Mutations in a helical minibinder against a Streptomyces DUF6415 protein

The binder covered a largely helical surface of a DUF6415 family natural product biosynthesis protein from Streptomyces, where nonpolar side chains lay among charged ones, bordered by a loop. All structures and binding effects described here were computed, not measured.

Target sequence: MRCSAQKWTGPDTLTEGDYEQIAVLLSGHSRAVASEVRRRAGQLPKGSGPKALADVVLREAEGRLSTPLEGTVRCVRTVARLVRALYERLVAWGPRRARDPG

Starting binder, 86 residues: MSAEEEFELMKKLGLKIINARAKAKGISEKEKEKEKKEFEKEIDELFKEFLASKDGSKSLIKAPKQFLSLVDALLEIEDLLDLASA

Predicted structure:
């Protein structure tokens, strides 16, 4: 009979496996949003403030996503912050998109 | 992971977070079920936009925002549980 090294959390909270899945999902979201940020930033003037900010956030995203994901609150918090930072670049760029009739 | 798999996983994990938040904060069964229905509806609508859109990336952008709100709620629960630990 073995007693595993378990997290202290109760059975009704999210598990380490759930946190891993959240981290994986957010990582995928980060890559999708980063791809769109990169595309739109490529349309901005070189050396402009908005482009410089986007480049910084994109560089940080690449660095953080290069590290292994963990099923921890800390990892989820880190990746969630990254997704928010990327998303803020898109919202700041232009929430109204009616110019795209095809 | 496919976009369909991502949306389904977001739904599954989001429902778990809503359940956990309701338990931790003593949210009524009625309010919990309302939140779950609203969340599922929002994710389903975003997935439909993804399928119909010439630019599916907009749906993916919106989906991270909605899911992030639930992740924030989860992180708040974890902070509360840490504070409650003796």
């Amino acid at each position: 009979m073995r007693c595993s090294a378990q997290k202290w959390t109760g059975p009704d909270t999210l598990t380490e496996g759930d946190y891993e899945q959240i981290a994986v999902l957010l990582s995928g979201h980060s890559r999708a949003v980063a791809s769109e940020v990169r595309r739109r930033a490529g349309q901005l003037p070189k050396g402009s403030g908005p482009k410089a900010l986007a480049d910084v956030v994109l560089r940080e995203a690449e660095g953080r996503l290069s590290t292994p994901l963990e099923g921890t609150v800390r990892c989820v918090r880190t990746v969630a912050r990254l997704v928010r930072a990327l998303y803020e670049r898109l919202v700041a760029w232009g929430p109204r998109r009616a110019r795209d009739p095809g | 992971m496919s976009a369909e798999e991502e949306f389904e996983l977001m739904k599954k994990l989001g429902l778990k977070i809503i359940n956990a938040r309701a338990k931790a904060k003593g949210i009524s069964e009625k309010e919990k079920e309302k939140e779950k229905k609203e969340f599922e509806k929002e994710i389903d609508e975003l997935f439909k936009e993804f399928l119909a859109s010439k630019d599916g990336s907009k749906s993916l952008i919106k989906a991270p925002k909605q899911f992030l709100s639930l992740v924030d709620a989860l992180l708040e629960i974890e902070d509360l549980l840490d504070l409650a630990s003796a």

The binder met this surface with its first and third helices. Each trial introduced mutations into the best design so far, called the parent, and was compared with it.

Trial 1 combined E6M and L13E in the first helix with L60V in the third. E6 had rested on target L25, L13 on target Q21 and I22, and L60 had grazed target A32. The variant was predicted to bind far more weakly than the parent. No reliable pose emerged. Burying a charge at position 13 may have been costly, but that mutation was not tested alone.

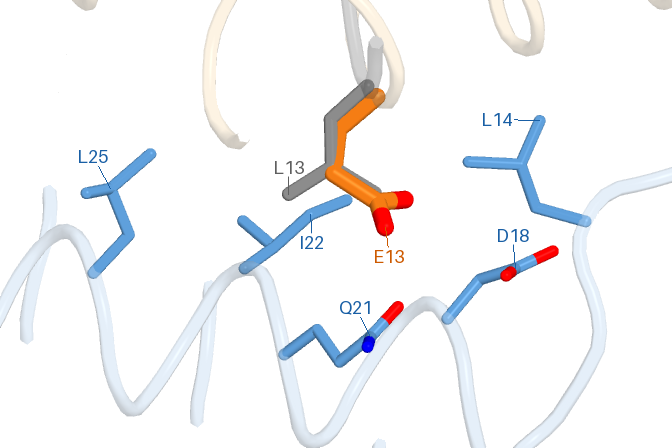
L13E laid onto the parent's pose near target Q21, I22 and L25, with the old side chain gray, the new one orange and target residues blue. In every panel, a dashed line is a polar contact in that particular model; the text follows the consensus of the predictions, so the two can differ.

Trial 2 made S57L, replacing a third-helix serine that skimmed target E36. In a word, the prediction was neutral. The leucine found no lasting partner, suggesting that this position lay at the margin of the interface, and it was not kept.

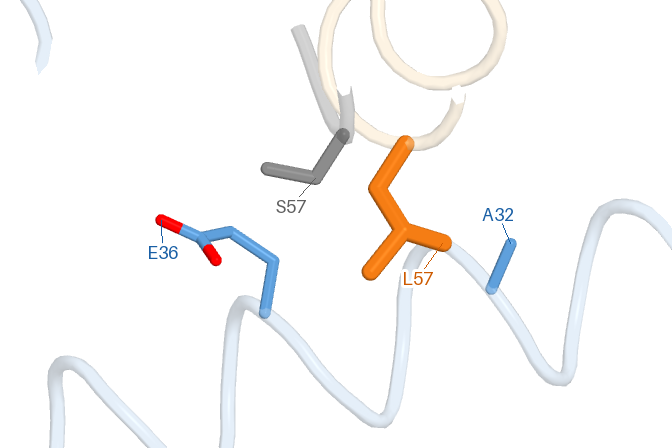
S57L beside target A32 and E36.

Trial 3 joined E6Q, K16W and D72E. Binder E6 had touched target L25. K16, in the first helix, had lain against target L14 and formed a salt bridge with target D18, while D72, in the third, paired with target R84. With these mutations, predicted affinity fell sharply. The complex could not be modelled with confidence, although losing the lysine's charge was a plausible contributor.

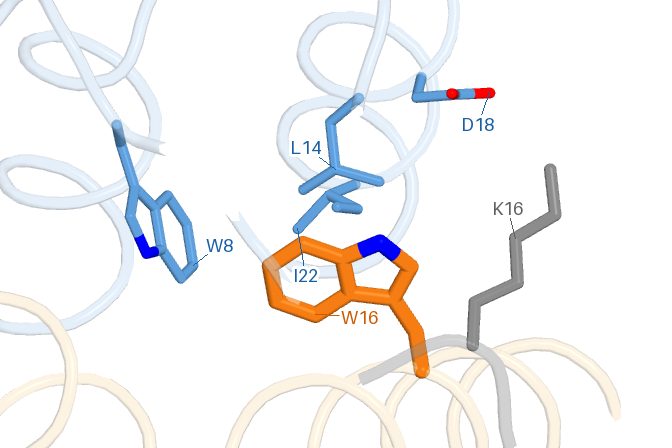
K16W with target W8, L14, D18 and I22.

Trial 4 introduced I17S, L75V and E78D. I17 had brushed target L14 and I22, L75 had leaned on target R77, and E78 had touched target V73 and hydrogen-bonded to target Y19. The set was predicted to reduce affinity greatly. S17 still grazed target L14 and V75 still met target R77. D78 kept its V73 contact but paired with R77 in place of Y19, perhaps because aspartate was too short to reach the tyrosine.

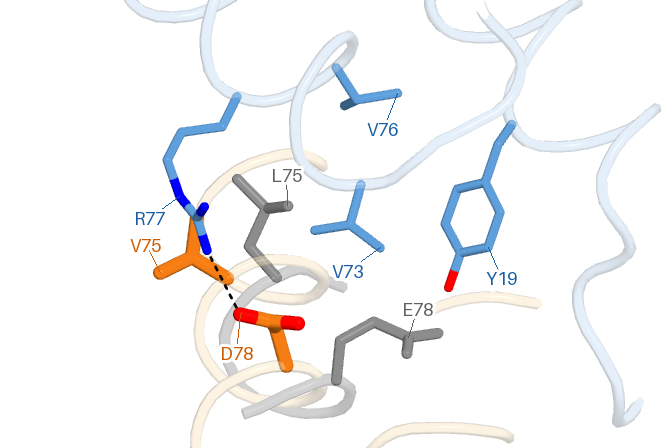
L75V and E78D near target Y19, V73, V76 and R77.

Trial 5 reversed a third-helix charge with K65E, where the lysine had lain against target Y87. The computed verdict was a draw, and the parent stayed. Glutamate preserved that contact and added a hydrogen bond to Y87, implying that the positive charge was dispensable.

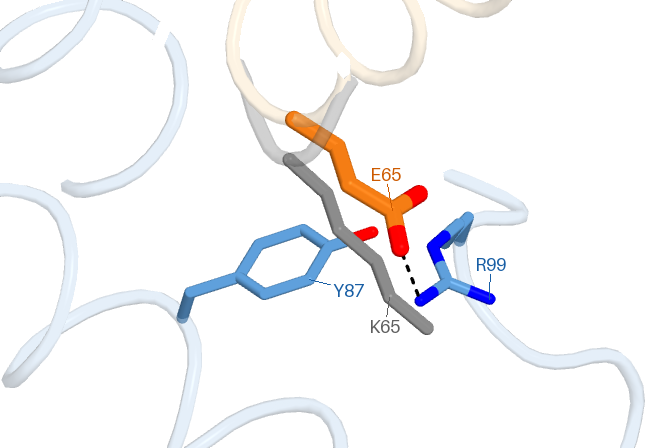
K65E with target Y87 and R99.

Trial 6 comprised A52S, I61L and S85N. Only I61, in the third helix, had steadily engaged the target, at E36, Y87 and L90. With these changes, modelled affinity held steady. L61 met target V33, E36 and L90 and made a backbone hydrogen bond with target Y87, while S52 remained clear of the target and N85 grazed target Q6. The leucine apparently fitted about as well as its isomer, and the set was not retained.

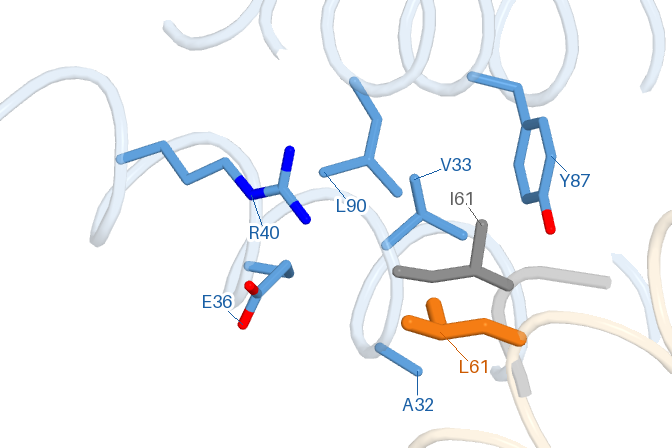
I61L among target V33, E36, Y87 and L90.

Trial 7 combined K16M, S57T and D79Q. K16 and D79 had formed salt bridges with target D18 and R77, respectively, and S57 had skimmed target E36. Relative to the parent, binding was predicted to weaken greatly. The pose shifted, M16 only brushed target L14 and I22, and T57 and Q79 held no steady contacts. Binder E78 also lost its bond to target Y19. Removing charge pairs from both helices probably loosened the fit.

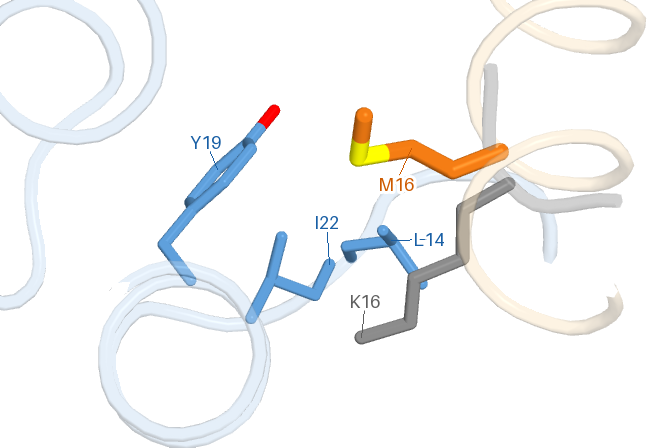
K16M near target L14, Y19 and I22, with the old binder laid onto the new pose.

Trial 8 made I17Y, D72Q and L74F. I17 had lightly touched target L14 and I22, D72 had paired with target R84, and L74 had sat against target L14 and Y19. The prediction, in short, was much worse. No dependable pose was found. The new rings may have crowded target L14, but their effect could not be separated from the loss of charge at position 72.

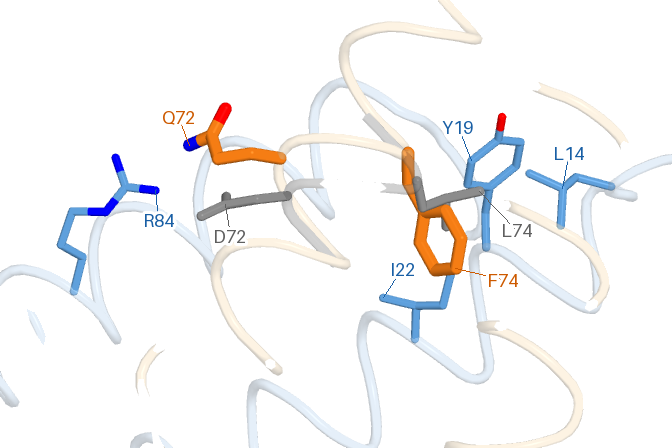
L74F and D72Q with target L14, Y19, I22 and R84.

Trial 9 introduced K65Y, L81Q and S85A into the third helix. K65 had rested on target Y87, and the others had no steady partners. With all three in place, predicted affinity was essentially unchanged, and the parent stood. Y65 lay against target Y87 with a backbone hydrogen bond, while Q81 and A85 stayed unengaged. Position 65 again appeared tolerant.

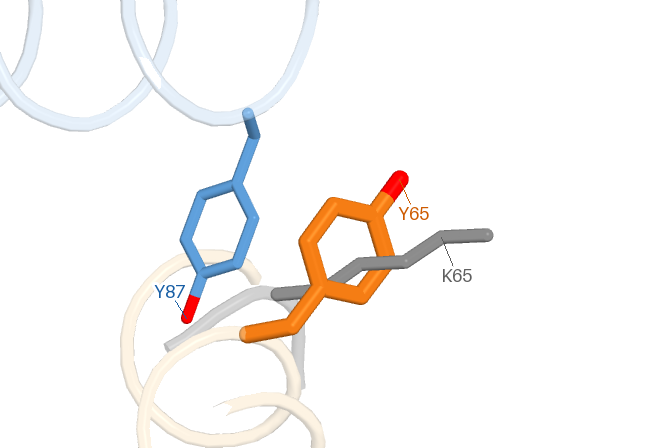
K65Y beside target Y87.

Trial 10 grouped M10Y, K65E and L70I. M10, in the first helix, had covered target L25 and H29, K65 had touched target Y87, and L70 had no lasting contact. The combination was predicted to lower affinity substantially. Y10 kept both partners and hydrogen-bonded to H29, but E65 barely reached Y87, and binder F67 lost target L25. Since K65E alone had been neutral, suspicion fell on the bulkier Y10 or on I70, which still lay off the interface.

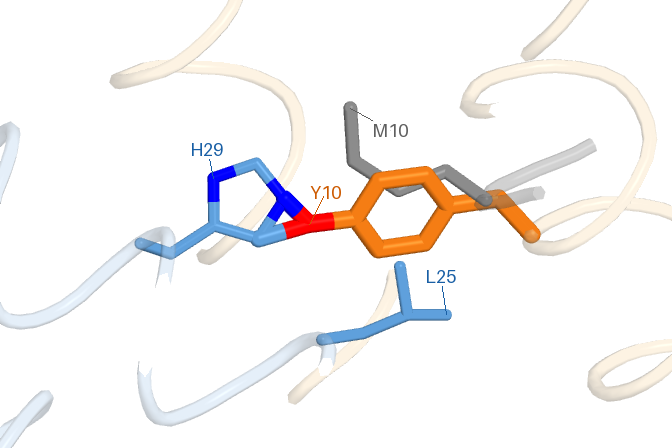
M10Y with target L25 and H29.

Trial 11 made L9D, K65D and E78I. L9, in the first helix, had contacted target Q21 and L25, K65 target Y87, and E78 target Y19 and V73. The modelled result was much worse. In a shifted pose, neither aspartate held a contact, and binder M10 and F67 left target L25. I78 lay against target V73, V76 and R77 but could not hydrogen-bond to Y19. Both the charge introduced beside target L25 and that missing bond may have mattered.

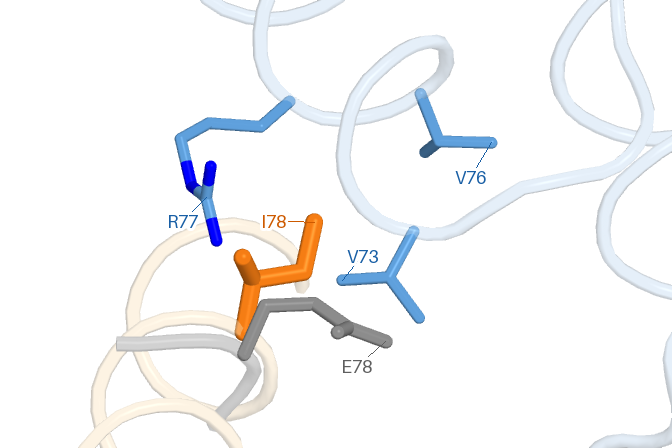
E78I near target V73, V76 and R77, with the old binder laid onto the new pose.

Trial 12 combined K23E, I61L and D72E. K23, in the first helix, had formed a salt bridge with target loop residue D12. I61 had touched target E36, Y87 and L90, and D72 had paired with target R84. With these mutations, predicted affinity rose, and the variant became the parent. E23 only grazed target D12 and T13, L61 met target V33 and L90, and E72 kept the R84 bridge. Target Y87 gained backbone hydrogen bonds with binder L61 and K65 and a contact with binder L68. The longer glutamate may have let the third helix settle better, but no mutation could be credited individually.

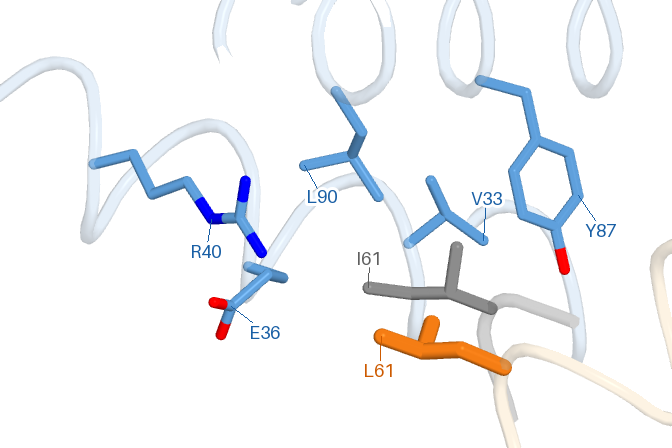
I61L with target V33, E36, Y87 and L90.

Trial 13 introduced E72T, L75A and E78V. E72 had paired with target R84, L75 had covered target V76 and R77, and E78 had engaged target Y19 and V73. Against the new parent, a large loss of affinity was predicted. T72 offered R84 only a hydrogen bond, A75 scarcely reached R77, and V78 retained V73 alone. Binder M10 also lost target L25 and H29. The shorter side chains probably anchored the third helix poorly.

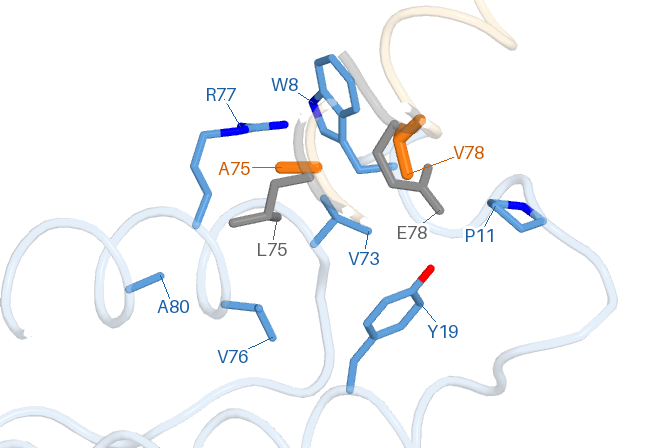
E78V and L75A near target Y19, V73, V76 and R77.

Trial 14 made L60Y, at a third-helix leucine that had no steady target contact in this parent. In a word, the prediction was better, and the mutation was carried forward. Y60 reached target A32, as did neighbouring binder L61, which gave up target L90. The large ring presumably covered surface left open beside the small alanine.

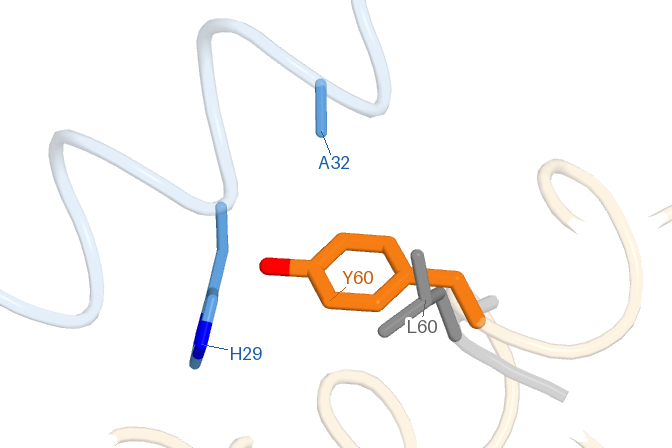
L60Y with target H29 and A32.

Trial 15 tested K16E, replacing the lysine that lay against target L14 and paired with target D18. With the charge reversed, computed affinity dropped steeply. E16 merely brushed target T13. An attraction to D18 had probably become a repulsion, and the losses in trials carrying tryptophan or methionine here were also consistent with a need for positive charge.

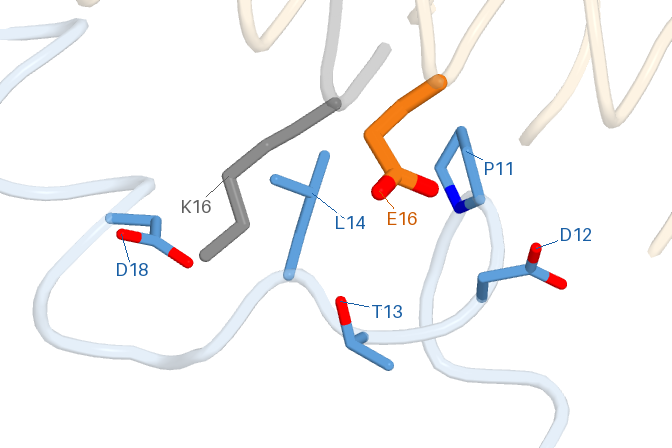
K16E near target D12, T13, L14 and D18.

Trial 16 brought P64A, F67Y and S69N into the third helix. P64 had touched target H29, F67 had originally spanned target I22, L25, L26 and H29, and S69 had grazed target R84. Together they were predicted to enhance affinity, and all were adopted. A64 kept H29, Y67 kept L25, L26 and H29, and N69 hydrogen-bonded to R84. Binder I17, A20 and Y60 gained contacts with target I22, L14 and H29, respectively, although binder E6 lost a hydrogen bond to H29. The bond to R84 or a more regular helix without proline could have explained the gain, but neither was isolated.

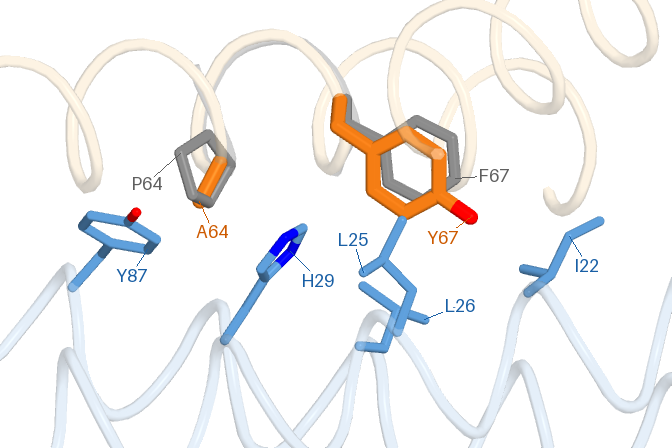
F67Y and P64A with target I22, L25, L26 and H29.

Trial 17 made Y60F, removing the hydroxyl from a ring that rested on target H29 and A32. The predicted effect was neutral, so tyrosine stayed. Phenylalanine kept both contacts, suggesting that the ring itself supplied the benefit at this position.

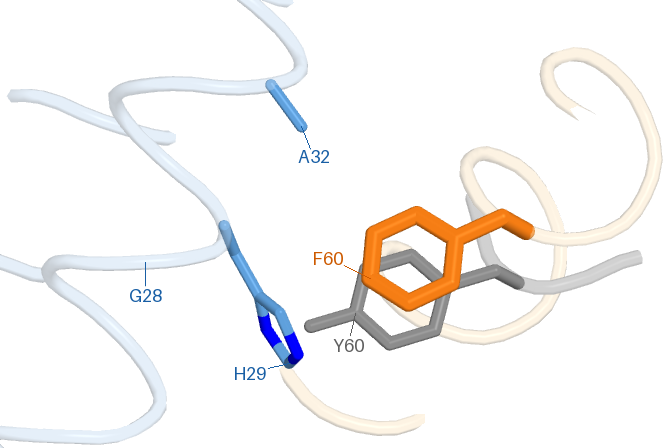
Y60F beside target G28, H29 and A32.

Trial 18 combined I17M, N19R and K65W. Binder I17 had touched target I22 and binder N19 target D12. K65 had engaged target Y87 while sitting near the like charge of target R84. With these mutations, modelled affinity stayed level, and none was kept. M17 retained I22, R19 had no steady partner, and W65 lay against both R84 and Y87. Any relief from charge repulsion was apparently small or offset elsewhere.

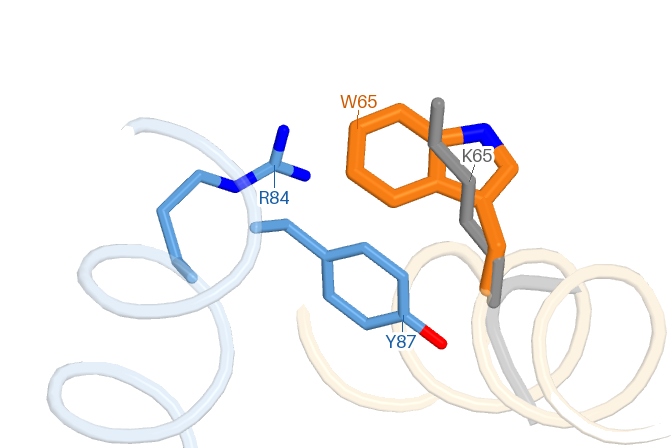
K65W with target R84 and Y87.

Trial 19 introduced L61W, E72Y and E78D. L61 had contacted target A32, V33, E36 and Y87, E72 had paired with target R84, and E78 had engaged target Y19 and V73. The variant was predicted to bind far less well than the parent. The pose shifted, and although W61 met A32, V33 and Y87, binder Y60 lost target H29 and A32. Y72 touched target A80 and made backbone hydrogen bonds with A80 and R84, while D78 left Y19 for a backbone bond with R84. Added bulk and the loss of polar anchors may both have displaced the helix.

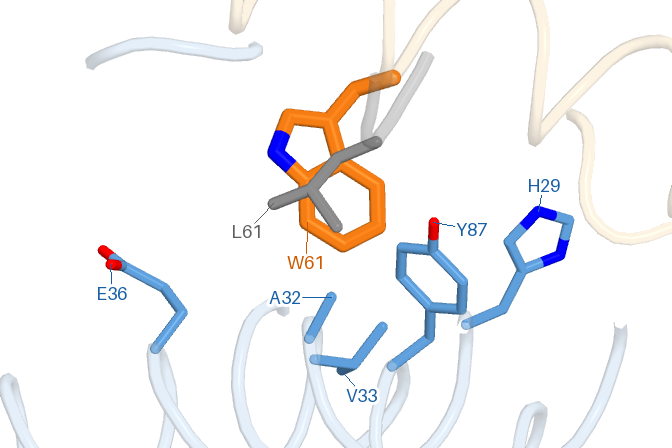
L61W among target H29, A32, V33, E36 and Y87.

The best design came from trial 16 and carried K23E, L60Y, I61L, P64A, F67Y, S69N and D72E. It was predicted to bind far better than the starting design, with a confidently modelled interface.

Final binder: MSAEEEFELMKKLGLKIINARAEAKGISEKEKEKEKKEFEKEIDELFKEFLASKDGSKSYLKAAKQYLNLVEALLEIEDLLDLASA

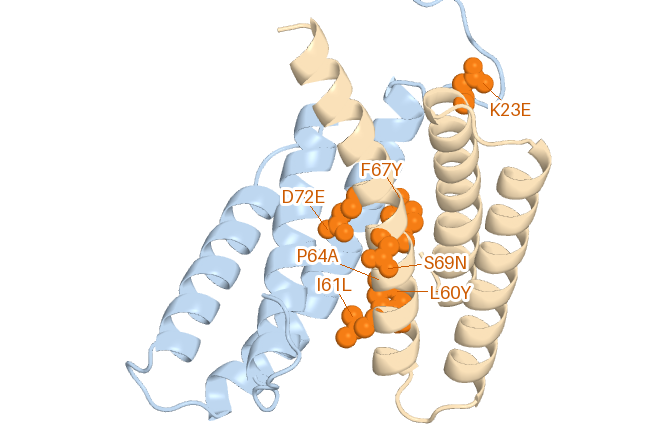
The final complex, with the target pale blue, the binder pale orange and side chains that differ from the start shown as orange spheres.

Overall, the predictions favored a largely nonpolar centre. Binder L9, M10, L13, I17, Y67 and V71 covered the target helix bearing I22, L25, L26 and H29, while binder L68 and L75 covered the one running from V76 to Y87. An aromatic ring at binder position 60, over target H29 and A32, was favored with or without a hydroxyl. The best design also had leucine at 61 and alanine at 64, though neither was shown to help alone.

Around that centre, the predictions favored lysine at binder position 16 for target D18, an acid at 72 and asparagine at 69 for target R84, glutamate at 78 for target Y19, and aspartate at 79 for target R77. Only the lysine was tested individually. Position 65 tolerated glutamate and aromatic rings, and the salt bridge from position 23 to target D12 proved dispensable. The changes to avoid were an acid at position 16 and, on the evidence of combined mutations, acids at 9 or 13, loss of charge at 16, 72 or 79, and replacement of E78 with a shorter or nonpolar side chain.